Student: The target is a stress-response A/B barrel domain-containing protein from Mycobacteriaceae, and the binder is a nanobody. How does the starting design sit on it?

Target sequence: MPFTHIVMFKWKDESFAGQPVADALQAVVATVDGVQSYVCGPDINFSPGSVDFAVVGTFDDRDSFVAYRDHPEHQRIINEMIVPNLDTRTVAQLES

Starting nanobody: EVQLVESGGGLVQAGGSLRLSCVASGITIDSYFLAWYRQPPGNERDWVATIYSGNTFYADSVKGRFTVSRDNAKNTLYLQMNSLEPEDTATYYCWDWDNVIWGQGTLVTVSS

Folding the sequences together gives this model.
């Protein structure tokens, strides 16, 4: 059953550059099996008051998502790039 | 209701040690991502340490001095703090990434 993971971030400092985070995440996704689609990046601020960064990934199943989640490079990105700069995180997870 | 309760804070002299505990109530702690944060007086909340799927990560300012661990049988997250410095003075919070909840915090004061 396809598993969709949605997460949104707001940064502590609005000037924090999210593009390097997006690039690093895409590099991990390129090495992981079971990814159906994956979009991430800095919010374009089309609607005022939107978040700073978003990720939408759809995986073949829960196990494919967990393999991505626990990938050593994903863990490094979370703890070295995201967590030190993070103000808020909002998440939703769906199955279809 | 899920609650996280920090304890073990107190007044300690520079060079001393403390062990903080964070006990979950209402559920078993089984999240893949648990963290310690601290908020120095008058400052933003700063990340301290993480347990992520069995791996540990530390802020540069605490590496080699602090150790994060968990005991699933006791439903508890720990922070062992050694070689404490006045700059470590803060309210310490535990945090569960997936459940997005904070504890009430425990105050650590390090005197010179």
């Amino acid at each position: 059953m396809p598993f969709t993971h949605i997460v949104m971030f707001k940064w502590k400092d609005e000037s924090f550059a999210g593009q390097p985070v997006a690039d690093a995440l895409q590099a991990v996704v390129a090495t992981v099996d079971g990814v159906q689609s994956y979009v991430c990046g800095p919010d374009i601020n089309f609607s005022p008051g939107s978040v700073d960064f978003a990720v939408v990934g759809t995986f073949d199943d829960r196990d494919s998502f967990v393999a991505y989640r626990d990938h050593p490079e994903h863990q490094r990105i979370i703890n070295e790039m995201i967590v030190p700069n993070l103000d808020t995180r909002t998440v939703a997870q769906l199955e279809s | 209701e899920v609650q996280l309760v920090e304890s073990g804070g107190g007044l300690v002299q520079a060079g001393g040690s403390l062990r903080l505990s964070c006990v979950a109530s209402g559920i078993t702690i089984d999240s893949y991502f648990l963290a310690w944060y601290r908020q120095p007086p008058g400052n933003e909340r700063d990340w301290v340490a993480t347990i992520y799927s069995g791996n540990t990560f530390y802020a540069d300012s605490v590496k080699g001095r602090f150790t994060v661990s968990r005991d699933n049988a006791k439903n508890t997250l720990y922070l062992q703090m050694n070689s404490l410095e006045p700059e470590d003075t803060a309210t310490y919070y535990c945090w569960d990434w997936d459940n997005v909840i904070w504890g009430q915090g425990t105050l650590v004061t390090v005197s010179s």

Tutor: All structures and changes in binding here come from computation, not measurement. Numbering runs sequentially along each chain, without an antibody scheme.

The nanobody's CDR1 and CDR2 face a helical surface: Y32 rests on target R69, F33 on I78 and V83, and F57 on Q75 and N79, while T50, Y52, S53 and N55 supply hydrogen bonds. In CDR3, W97 lies against target F9, L86 and R89, and D98 forms a salt bridge with R89. Framework R45 and D46 engage target K12.

Student: What does Y32W do in CDR1?

Tutor: Predicted binding is about the same. Tryptophan leans on target R69 as tyrosine does. The pose shifts, bringing framework Y37 to target N79 and V83 but losing the bonds to K12. The starting design remains the running best.

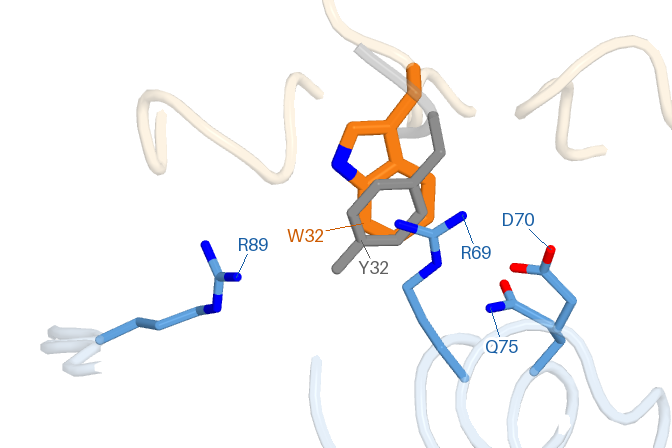
Y32W near target R69, D70 and Q75, with the old side chain gray, the new one orange and target residues blue. Throughout, dashed lines are the polar contacts of just the one model drawn; only those that persist from model to model count as bonds in the text.

Student: And Y52W, in CDR2?

Tutor: It comes out roughly level in the prediction and is not kept. Tyrosine hydrogen-bonds to target H74 and the R69 backbone. Tryptophan bonds to D70 instead, still covering Q75 and I78, while binder S53 loses its own D70 bond. The trade appears even.

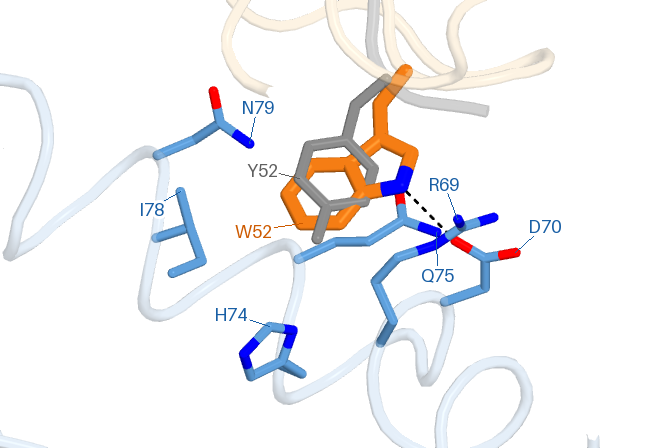
Y52W beside target R69, D70, H74, Q75 and I78.

Student: How does F33Q fare in CDR1?

Tutor: Predicted binding is stronger, and this variant becomes the running best. Glutamine gives up the ring's contact with target I78 and V83 and hydrogen-bonds to Q75. The binder shifts away from K12, and Y37 settles against N79 and V83, bonding to the N79 backbone. The smaller, polar side chain may permit a better seating on the helix.

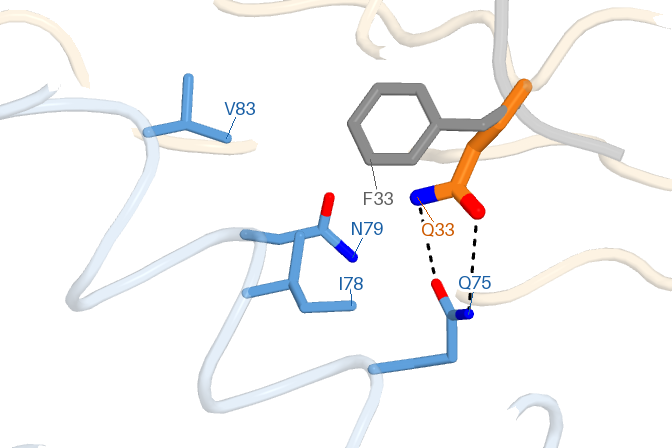
F33Q with target Q75, I78, N79 and V83.

Student: What about F57W in CDR2?

Tutor: It comes out far behind in the prediction and is dropped. The ring moves from target Q75 to N79, and the pose shifts. The K12 contacts return, while Y37 and W47 lose their hold on N79. In this setting, the larger ring seems to undo the new seating.

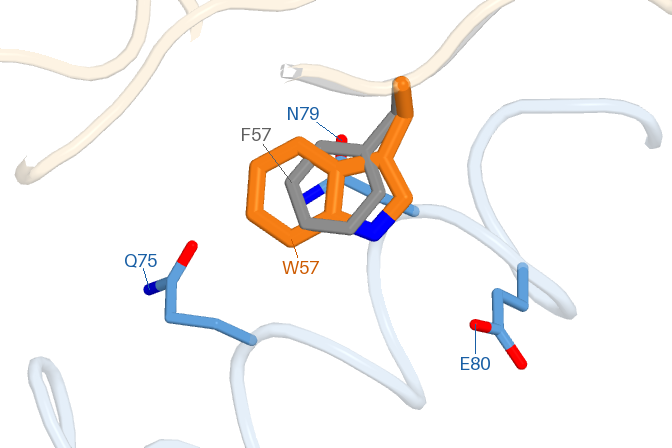
F57W with target Q75, N79 and E80, the old binder laid onto the new pose.

Student: What happens with D98T in CDR3?

Tutor: Expected affinity hardly changes, so the running best stands. Neutral threonine loses the salt bridge and only grazes target R89. The contacts don't explain why that costs so little.

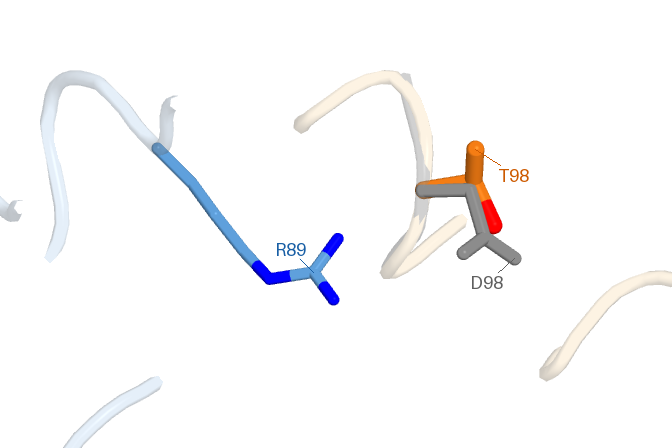
D98T beside target R89.

Student: And T50L, in CDR2?

Tutor: Predicted binding is much weaker, and T50 stays. Threonine hydrogen-bonds to target N79, whereas leucine is bulkier and has no hydroxyl. Crowding or the lost bond could be responsible, but the variant yields no reliable pose to settle the matter.

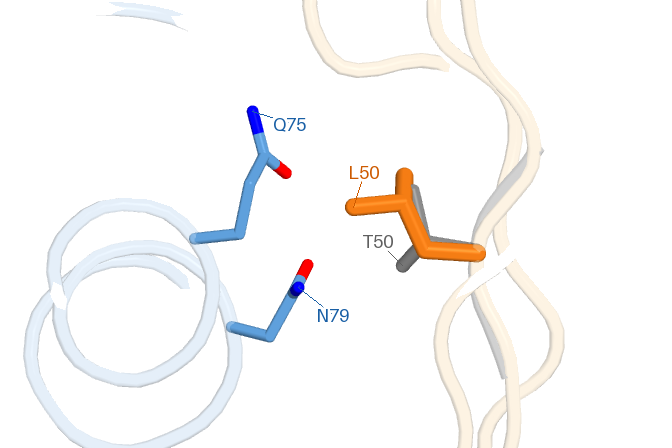
T50L near target Q75 and N79, the variant laid onto the earlier design's pose.

Student: What if Y52R and W97L come together?

Tutor: The pair is expected to enhance affinity, and both mutations join the running best. R52 lies along target R69 without tyrosine's hydrogen bond, despite their like charges. L97 touches I78 and R89, much less than tryptophan's spread, which also covers F9, I82, V83 and L86. Meanwhile binder F57 reaches D70, T50 nestles against N79, and V100 meets R89. Shedding bulky rings may let these neighbors fit better, but neither mutation can be credited alone.

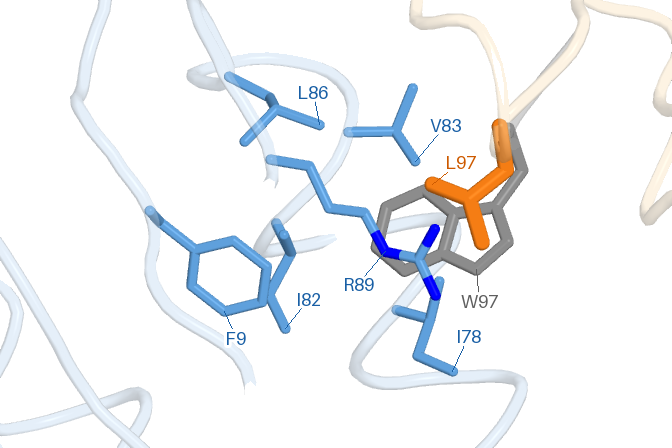
W97L among target F9, I78, I82, V83, L86 and R89.

Student: How about L97D with D98A in CDR3?

Tutor: This variant falls far behind in the prediction and is set aside. The salt bridge to target R89 moves to D97, which adds a backbone hydrogen bond, while A98 hardly reaches it. Leucine's contact with I78 goes, as does V100's with R89. Relocating the charge apparently cannot replace that nonpolar fit.

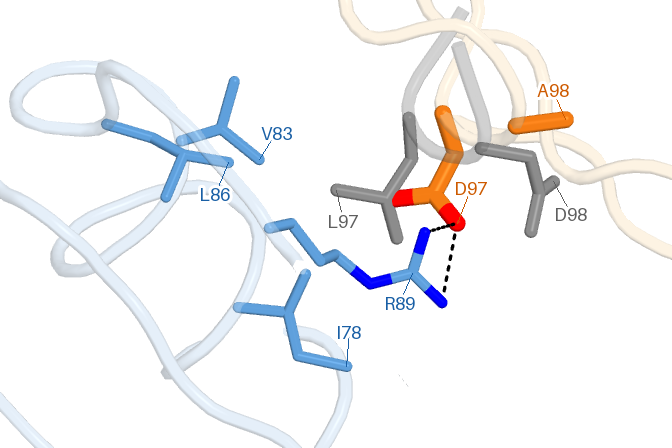
L97D and D98A with target I78, V83, L86 and R89.

Student: And F57H with L97M?

Tutor: Together they are expected to reduce affinity sharply, so neither is kept. Phenylalanine spans target D70, P72 and Q75, but the smaller, more polar histidine retains only Q75. Methionine adds V83 to leucine's contacts, while binder V100 leaves R89. Lost coverage at 57 is a plausible cause, though the two effects aren't separated.

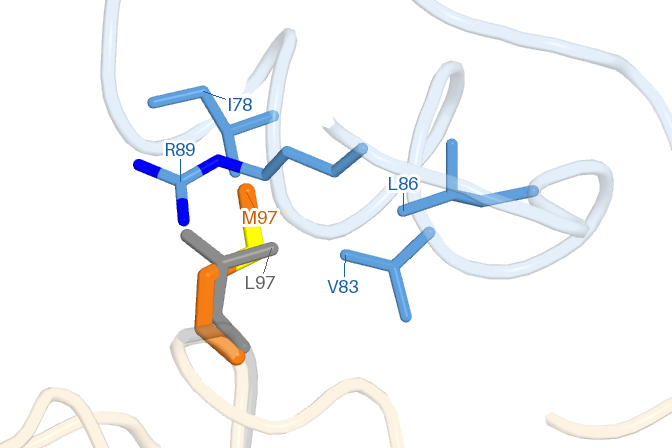
L97M with target I78, V83, L86 and R89.

Student: What does D98S do alone?

Tutor: Predicted binding is far weaker, and D98 stays. Serine makes no lasting target contact in place of the R89 salt bridge. Binder L97 also slips off I78, and T50 fits less closely against N79. Since D98T is tolerated in the earlier design, the aspartate's value may depend on its neighbors, or threonine may simply substitute better.

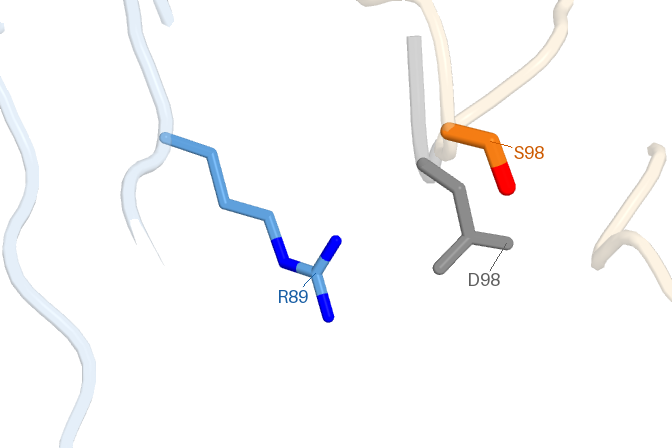
D98S beside target R89.

Student: How do N55L and F57Q fare together in CDR2?

Tutor: They come out a long way behind in the prediction and are discarded. Leucine cannot replace asparagine's hydrogen bond to target D70 and finds no stable partner. Glutamine merely brushes the helix from P72 to N79, where the ring lies against it. Either loss could contribute.

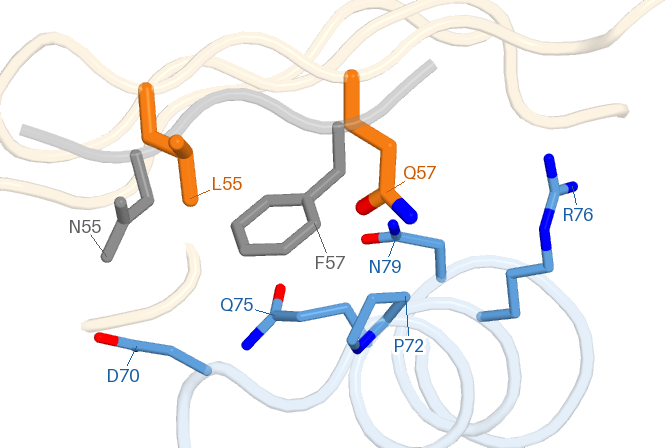
N55L and F57Q with target D70, P72, Q75, R76 and N79.

Student: What about W95Y and L97F in CDR3?

Tutor: Predicted binding is weaker, leaving the running best unchanged. W95 covers target V83 and L86, whereas tyrosine only skims R89. F97 picks up V83, but the pose shifts: binder Q33 trades Q75 for N79, Y37 leaves N79, and E44 approaches the like-charged target D87. Rearranging these nonpolar side chains seems to unsettle the wider interface.

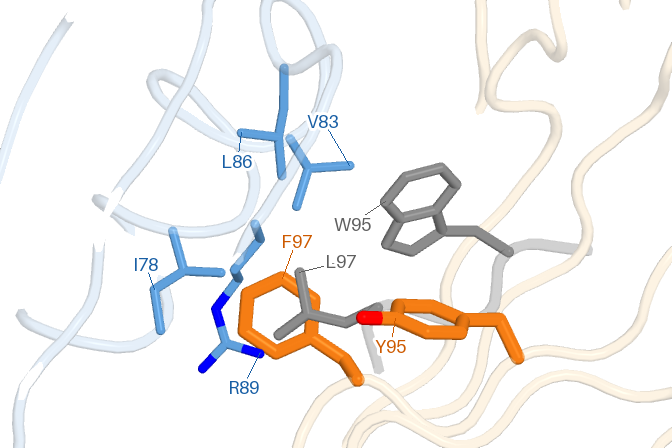
W95Y and L97F with target I78, V83, L86 and R89.

Student: And Q33T with R52G?

Tutor: A large drop in affinity is predicted, so both are left out. Threonine loses the hydrogen bond to target Q75, and glycine has no side chain to lay along R69. The pose moves, and binder N55 lets go of D70. The shorter residues probably fail to reach across the interface, though their shares of the loss are unknown.

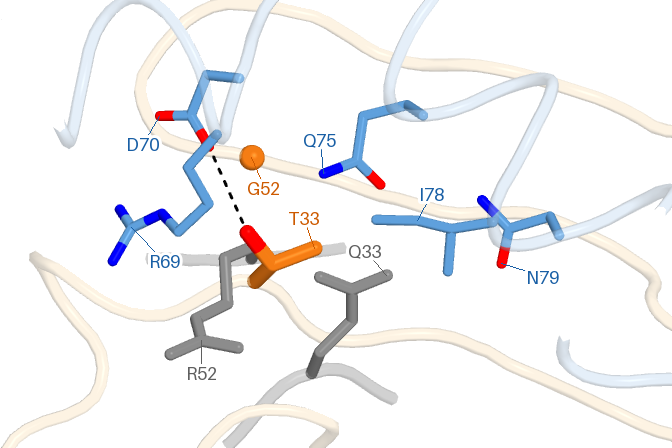
Q33T and R52G with target R69, D70, Q75, I78 and N79.

Student: What does F57Q do by itself?

Tutor: It comes out far behind in the prediction, and the running best holds. Glutamine hydrogen-bonds to target N79 and the P72 backbone, and binder R52 gains a salt bridge with D70. Yet the ring's packing is gone, N55 loses D70, and Y37 and T50 sit less snugly on N79. New polar bonds appear to be a poor exchange for an aromatic face here.

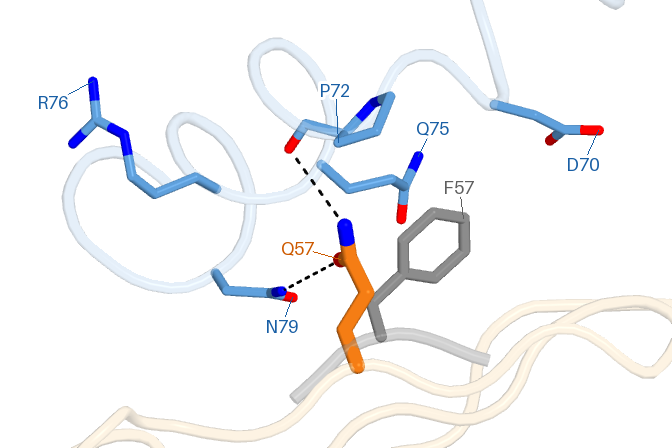
F57Q with target D70, P72, Q75, R76 and N79.

Student: And F57W on the present running best?

Tutor: Here it is expected to enhance affinity, and it is carried forward. Tryptophan lies against target D70 and Q75 and hydrogen-bonds to the D70 backbone, which phenylalanine's ring cannot do, though the P72 contact goes. The same mutation is strongly unfavorable in the prediction before Y52R and W97L, so that pair presumably lets the larger ring settle toward D70.

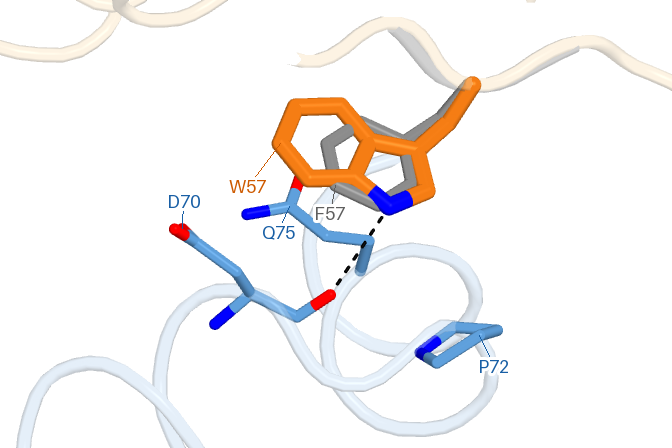
F57W with target D70, P72 and Q75.

Student: What happens with D98K?

Tutor: Predicted binding is weaker, so it is not adopted. Lysine replaces the salt bridge with a glancing approach to target R89. A positive side chain is probably a poor neighbor for that arginine.

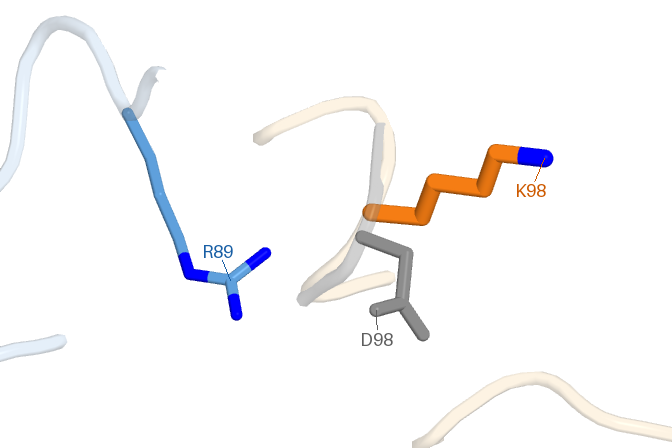
D98K beside target R89.

Student: Which design is best overall?

Tutor: The one carrying F33Q, Y52R, F57W and W97L. It comes out far ahead of the start in the prediction, with a confidently modelled interface.

Final nanobody: EVQLVESGGGLVQAGGSLRLSCVASGITIDSYQLAWYRQPPGNERDWVATIRSGNTWYADSVKGRFTVSRDNAKNTLYLQMNSLEPEDTATYYCWDLDNVIWGQGTLVTVSS

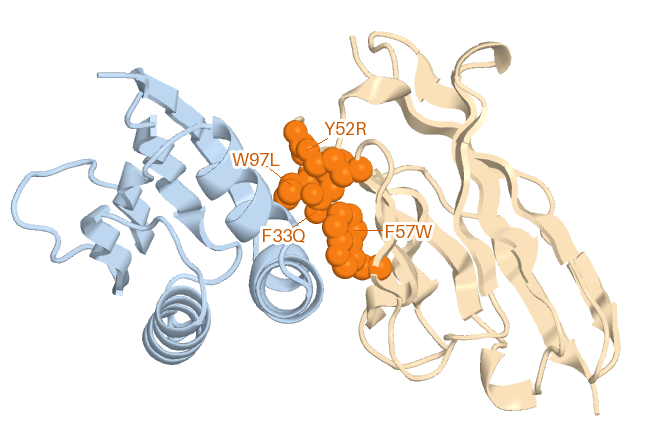
The whole final complex, target pale blue and binder pale orange, with side chains that differ from the start as orange spheres.

Student: So what does this target want from a binder?

Tutor: Along its helical face, the predictions favor well-placed polar side chains: binder Q33 for target Q75, a small T50 for N79 and N55 for D70. Beside them, they favor a large aromatic at 57, with tryptophan preferred only once R52 and L97 are present. Framework Y37 and W47 lie against target N79, and D60 pairs with R76.

At the patch formed by target I78, V83, L86 and R89, they favor nonpolar cover from binder W95, L97, V100 and W102, with an acidic D98 facing R89.

They disfavor leucine at 50, glutamine at 57, serine or lysine at 98, moving the acid from 98 to 97, and shortening 33 and 52 together. Extra hydrogen bonds or broader contact do not by themselves bring stronger predicted binding, so each side chain has to be judged with its neighbors.